# Fitting a helical minibinder to glucosidase 2 subunit beta

The surface covered by the binder lay on glucosidase 2 subunit beta from Passeriformes, the perching birds. It consisted mostly of loops, with short pieces of helix and strand, and mixed aromatic rings with acidic and other polar side chains. All structures and outcomes here came from computation, and none was checked in the laboratory.

Target sequence: MDFGPEGEFSYLYNQCWELGTSEYLYRLCPFQRVTQRPKNGGAETNLGLWGSWAGPEGDKFGAQKYEGGTGCWQGPNRATTVRLRCGRDTAVTAASEPSRCEYLLELETPAACREPDTPGHEEHDEL

Starting binder, 82 residues: MKIKFTKKQRKKAKRVVRRIVKYSGIKKFVKRFASALEKQGQLNKVMKKAVKSVKKAKKITKRTANKLAFILLTLKKALEKK

Predicted starting complex, target first:
Amino acid sequence: MDFGPEGEFSYLYNQCWELGTSEYLYRLCPFQRVTQRPKNGGAETNLGLWGSWAGPEGDKFGAQKYEGGTGCWQGPNRATTVRLRCGRDTAVTAASEPSRCEYLLELETPAACREPDTPGHEEHDEL
Amino acid sequence: MKIKFTKKQRKKAKRVVRRIVKYSGIKKFVKRFASALEKQGQLNKVMKKAVKSVKKAKKITKRTANKLAFILLTLKKALEKK
């Protein structure tokens, strides 16, 4: 399992984050699975199991793909793309279903923050 | 603290630690890694002491960065065995 070139995404391992929408509570457990459950009660639905890093060329770690979720009426088996952004806190900040049973979540996390690509930058010993 | 990792590994880990702590703070970093270490059966007495000592730090120093890097590397190693 690839936790990034320096292991930074192990920061997210064995943790889960939730985002409530009007109808559903979405749960992201990075490197495990994505689920949803109705707010009014009901069974949890698997929106995909950990697949791979799926970021665009030049930004491999910009997105995760979760696949092989619960079968879908008149659609593909459920799958989710999780886009990662730099943030001060780790939180799922958006959840949507742009196509039938294809889900898009946004995750903010300090683990996704990168140094600028500017050469010669040095990190200080203090924050 | 007894270190099982190379100087190169520790240097890279300290850079990662400083970057994450810059945004999250030490307290959140420690909490997440302690929870993950516990779930991996790696939160032994030595690691608990390291976690406790850095939890009280108000800013990241060289000593604190070394301890946080050790925590990160220990979790990374445990996860690579799976």

Each mutant was compared with the reference, meaning the best design so far. The first reference was the starting binder, which could not be placed reliably on the target. Changes always refer to binder residues.

## 1. R19E, R32W and K59D

The mutant with R19E, R32W and K59D ranked worse. It removed positive charges from helix 1, helix 2 and a loop. Neither design had a dependable pose, so no contact could explain the decline.

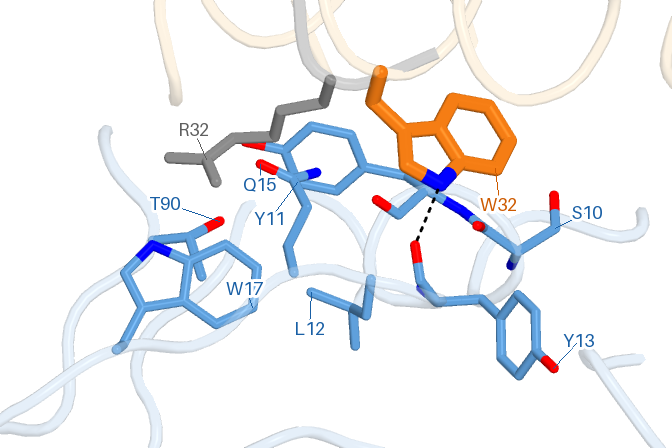
R32W near target Y11, Q15 and W17, with the old side chain gray, the new one orange and target residues blue. Dashes in these pictures mark polar contacts in a single prediction; a bond that most other predictions lack is treated as absent in the text.

## 2. I20L and Q40L

Together, I20L and Q40L left the ranking about level. The mutant did have a defined pose: L20 in helix 1 lay against target Y11, P110 and A111, and L40 in helix 2 met target Y13. Leucine suited these largely nonpolar partners, but the starting binder remained the reference.

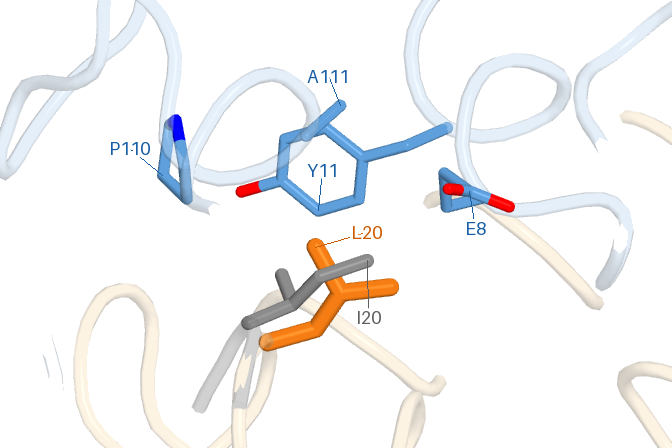
I20L with target E8, Y11, P110 and A111.

## 3. S24Q, F33N and K59N

S24Q, F33N and K59N were computed to be unfavorable as a set. They put amides in helix 1, helix 2 and a loop, at the cost of an aromatic ring and a charge. The placement stayed uncertain, leaving the cause open.

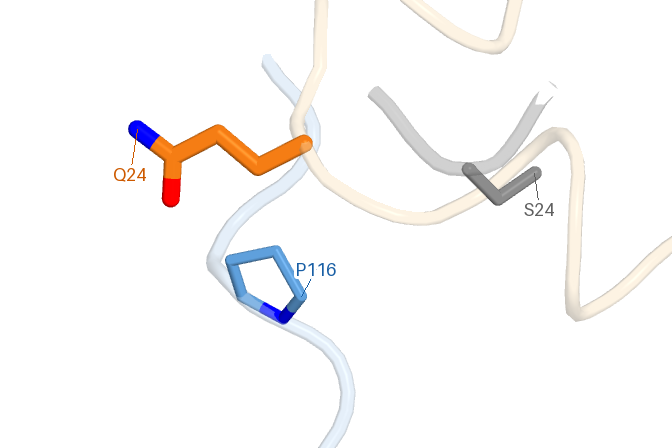
S24Q near target P116, with the old binder laid onto the new pose.

## 4. V21T, K76L and L79M

Combining V21T, K76L and L79M gave an inferior score. Helix 1 gained a hydroxyl and helix 4 became more hydrophobic, but there was still no trustworthy interface to interpret.

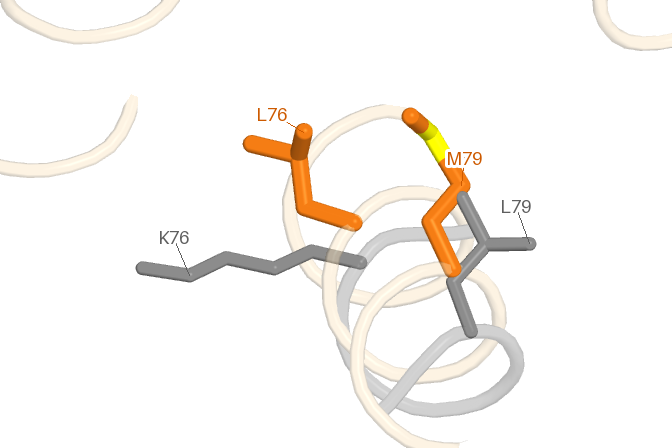
K76L and L79M, with the old binder laid onto the new pose and no target residue close enough to draw.

## 5. V21F

V21F alone ranked worse. The bulky ring in helix 1 did not settle the binder on the target, and the contacts offered no explanation.

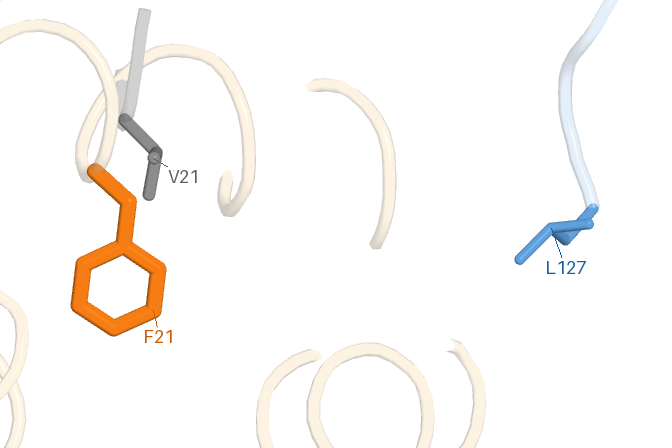
V21F near target L127.

## 6. L72F and K76L

The pair L72F and K76L ranked far better and became the reference. The binder now had a defined pose, with F72 against target G7 and E8, and L76 against target F3 and G7. Glycine leaves its backbone exposed, so these helix 4 side chains plausibly found a surface they could cover closely. Neither change was isolated, and K76L had already appeared in the lower-ranked mutant 4.

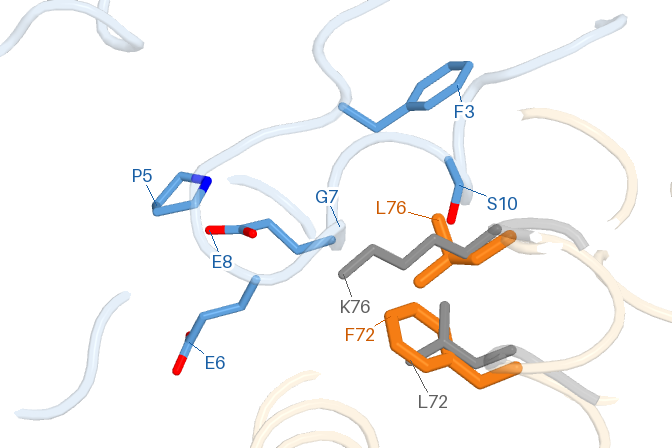
K76L and L72F beside target F3, G7, E8 and their neighbors.

## 7. I20L and K28R

I20L with K28R was predicted to be harmless but no improvement, and was not kept. Where I20 had touched target E8 and Y11, L20 touched Y11, P110 and A111. In helix 2, R28 preserved the salt bridge from K28 to target D89, suggesting that either positive side chain could serve.

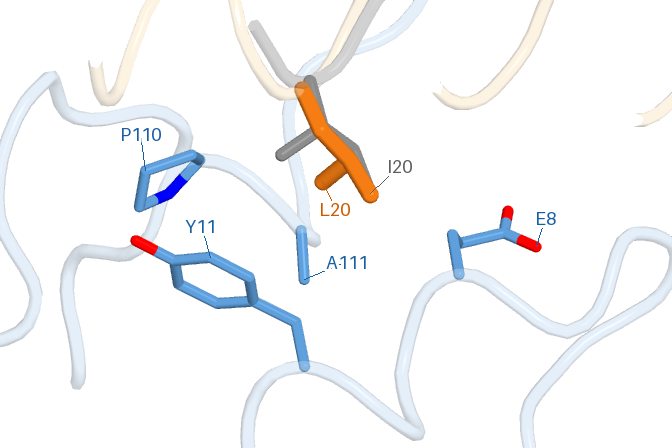
I20L among target E8, Y11, P110 and A111.

## 8. R19Y, Y23F and K28Q

The score judged R19Y, Y23F and K28Q inferior to the reference. R19 had formed salt bridges with target E6 and E8, hydrogen-bonded to the C113 backbone and rested on R114. Its tyrosine replacement only grazed the target, and Q28 gave up the salt bridge to target D89.

F23 kept the tyrosine's packing on target C86, P110 and C113 and added R88. Lost charge pairing was therefore the likelier cause, although the changes were not separated.

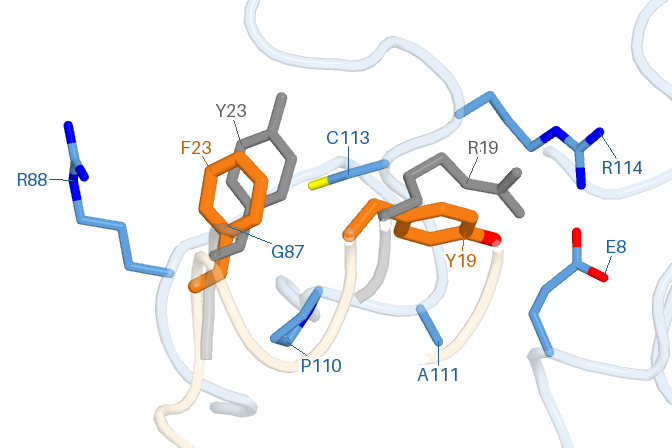
Y23F and R19Y near target E8, R88, P110, C113 and R114.

## 9. S35G, L75M and L76M

S35G, L75M and L76M made little difference to the ranking. Position 35 had no lasting contact either way. M75 reached target Y13, whereas L75 had only brushed S10, and M76 kept target G7 but lost F3.

Elsewhere, binder F33 and L79 gained target S10, while binder K39 lost target N14 and binder F72 lost target E8. Gains and losses may have cancelled, and the reference stayed.

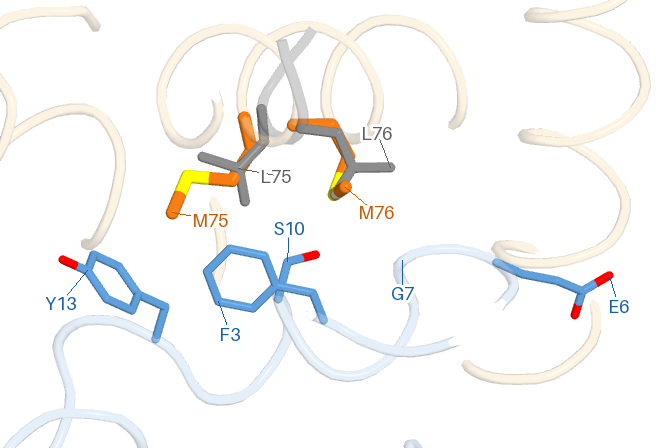
L76M and L75M with target F3, G7, S10 and Y13.

## 10. Q9E

Q9E was computed to be neutral and was not retained. Neither side chain at this helix 1 position held a contact with the target, so the added charge apparently had little to act on.

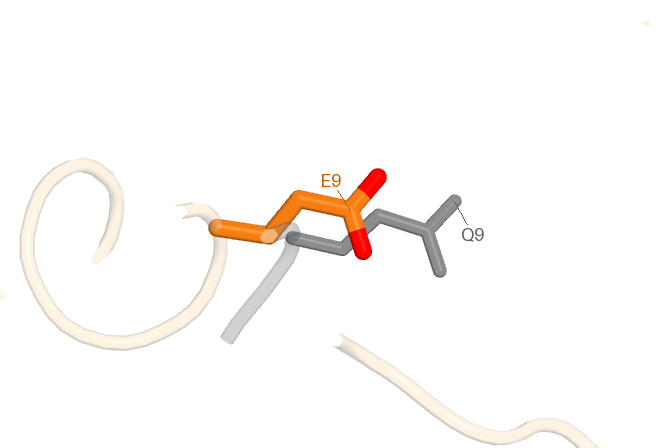
Q9E, with no target residue close enough to draw.

## 11. K22R

With K22R, the ranking hardly moved. In helix 1, a glancing contact with target R88 gave way to packing on target P116. The charge was conserved, and the exchange did not displace the reference.

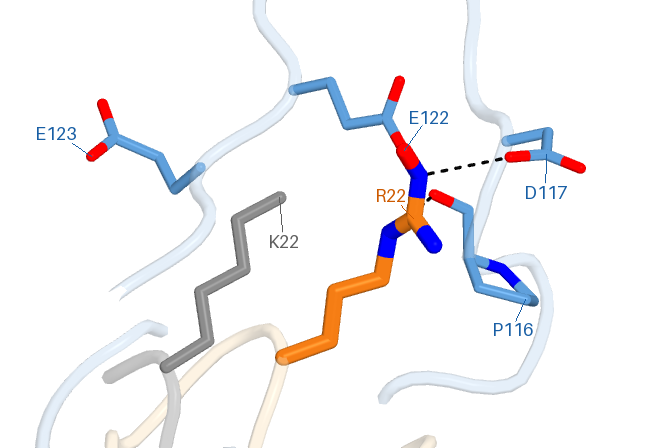
K22R near target P116, D117, E122 and E123.

## 12. K2S, I20L and S24G

K2S, I20L and S24G were predicted to be helpful, and all three entered the reference. Loop position 2 stayed out of steady contact. L20 again traded target E8 for P110 and A111 while keeping Y11. S24 had rested on target P110, whereas G24 only skimmed P110 and R88.

Removing the serine side chain may have let helix 1 fit more comfortably. That remained an inference, since no change was isolated and I20L had twice appeared in neutral mutants.

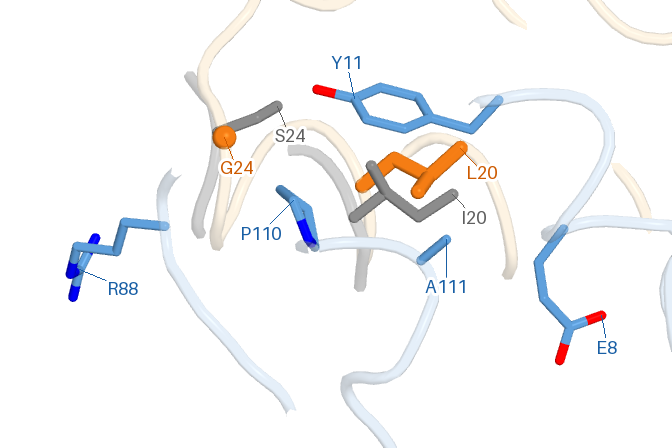
I20L and S24G with target E8, Y11, R88, P110 and A111.

## 13. R32M

R32M was far superior by the score and was carried forward. In helix 2, R32 had packed on target Y11 and W17 and hydrogen-bonded to Q15. M32 kept Y11, lost W17 and made a backbone hydrogen bond to Q15.

Other contacts shifted too. Binder K22 gained a salt bridge to target E115, binder Y23 a hydrogen bond to the target R114 backbone, and binder K28 packing on target D89. Binder R19, L20 and F72 lost packing on target R114, Y11 and E8, respectively.

The gain belonged to this single change. A flexible, uncharged chain probably sat more easily beside the target's tyrosine than arginine had. This did not show that any hydrophobic residue would do, as tryptophan had been tried only in the lower-ranked mutant 1.

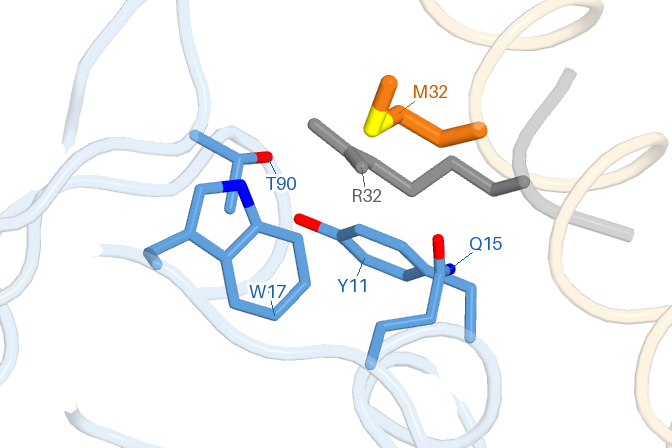
R32M with target Y11, Q15, W17 and T90.

## 14. A50M

A50M was predicted to be harmful, although neither residue at this helix 3 position kept contact with the target. Binder K12 gained contacts with target P5 and E6, and binder F29 with target Y11, while binder A36 lost target Y11 and binder L75 lost target S10. The larger side chain may have shifted the helices, but the contacts gave no direct explanation.

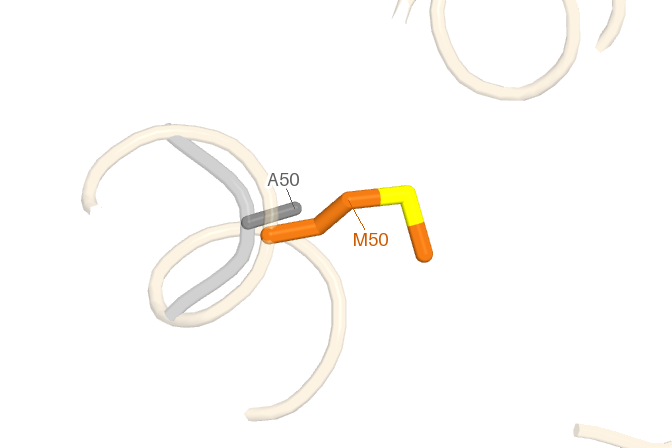
A50M, with no target residue near enough to show.

## 15. V16R, K28D and K82Y

The mutant carrying V16R, K28D and K82Y ranked far worse. V16 had packed on target E6 and E8, but R16 kept only E6. D28 replaced a salt bridge with a negative charge close to target D89, a likely source of repulsion. Binder L20 also lost target P110, and binder Y23 lost target C86.

At the binder's end, Y82 preserved both the backbone hydrogen bond with target M1 and the packing on Y13, making it the least obvious suspect.

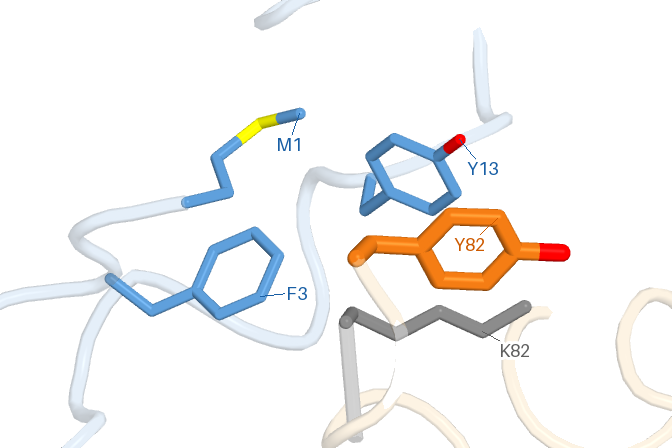
K82Y beside target M1, F3 and Y13.

## 16. R19E, Y23Q and L76A

R19E, Y23Q and L76A were computed to be highly unfavorable. The mutant could no longer be placed with confidence. Glutamate reversed the charge that had paired with target E6 and E8, glutamine removed the ring lying on target C86, P110 and C113, and alanine shortened the side chain covering target G7. Any of these could have contributed.

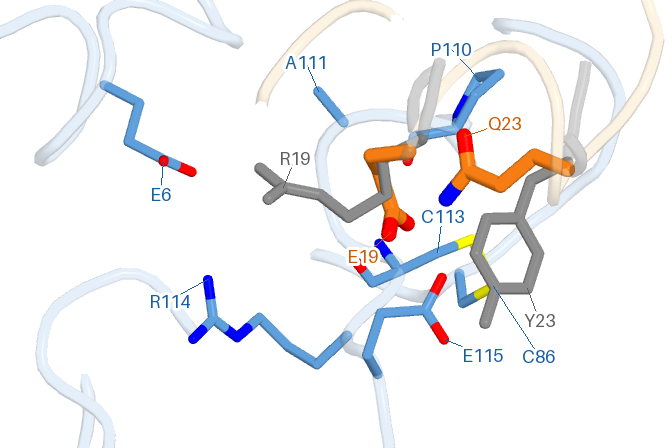
Y23Q and R19E near target E6, C86, P110 and C113, with the mutant laid onto the earlier design's pose.

## 17. L20A and L76Q

L20A and L76Q together scored far below the reference. L20 had packed on target P110 and A111, while A20 scarcely reached P110. Q76 exchanged packing on target G7 for a hydrogen bond to S10.

Binder K12 gained packing on target E6, but binder R19 lost its salt bridge to target E8, and binder Y23 its hydrogen bond to the target R114 backbone. The new contacts apparently could not make up for these losses and the reduced hydrophobic cover.

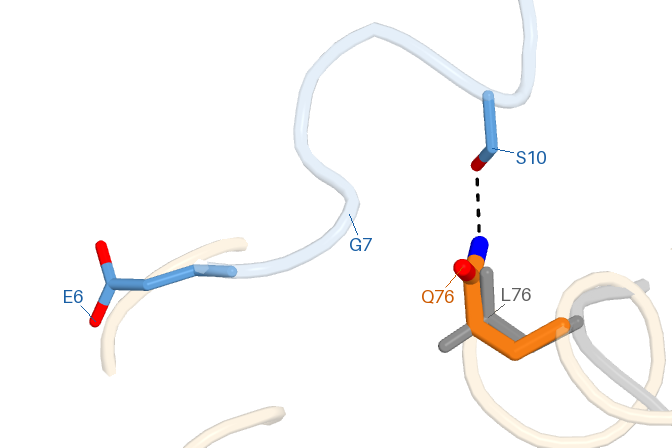
L76Q with target E6, G7 and S10.

## The final design

The best design was mutant 13, which carried K2S, I20L, S24G, R32M, L72F and K76L. It ranked far better than the start and had a confidently predicted interface.

Final sequence: MSIKFTKKQRKKAKRVVRRLVKYGGIKKFVKMFASALEKQGQLNKVMKKAVKSVKKAKKITKRTANKLAFIFLTLLKALEKK

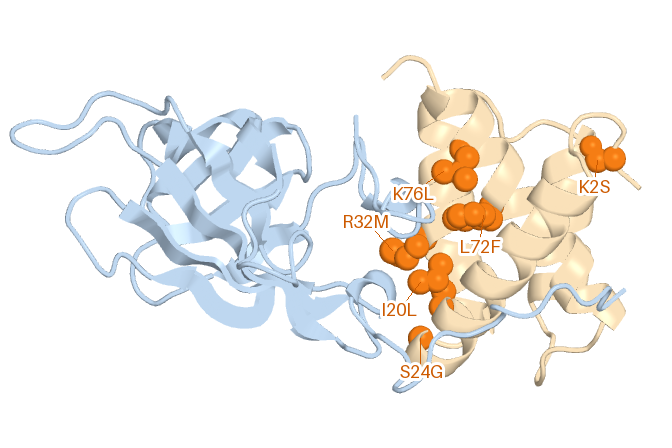
The whole final complex, with the target pale blue, the binder pale orange and side chains that differ from the start as orange spheres.

## What this target wants from a binder

The predictions favored hydrophobic cover flanked by positive charge. Binder M32, F33, A36 and L75 gathered around target Y11, and methionine in place of arginine at 32 was the one improvement traced to a single change. Binder F72 and L76 covered target G7, with binder L79 against target F3, S10 and Y13. Binder L20 and the ring of Y23 covered the patch around target P110.

The positive charges faced the target's acidic loops: binder R15 paired with E6, R19 with E6 and E8, K22 with E115, and K28 with D89. Arginine appeared acceptable at 22 and 28, as did methionine at 75 and 76.

The predictions argued against neutral or acidic residues at binder positions 19 and 28, loss of the ring at 23, and alanine or glutamine in place of the leucines at 20 and 76, though these warnings all came from combined changes. Methionine at 50 was unfavorable on its own, so even positions away from the interface called for care.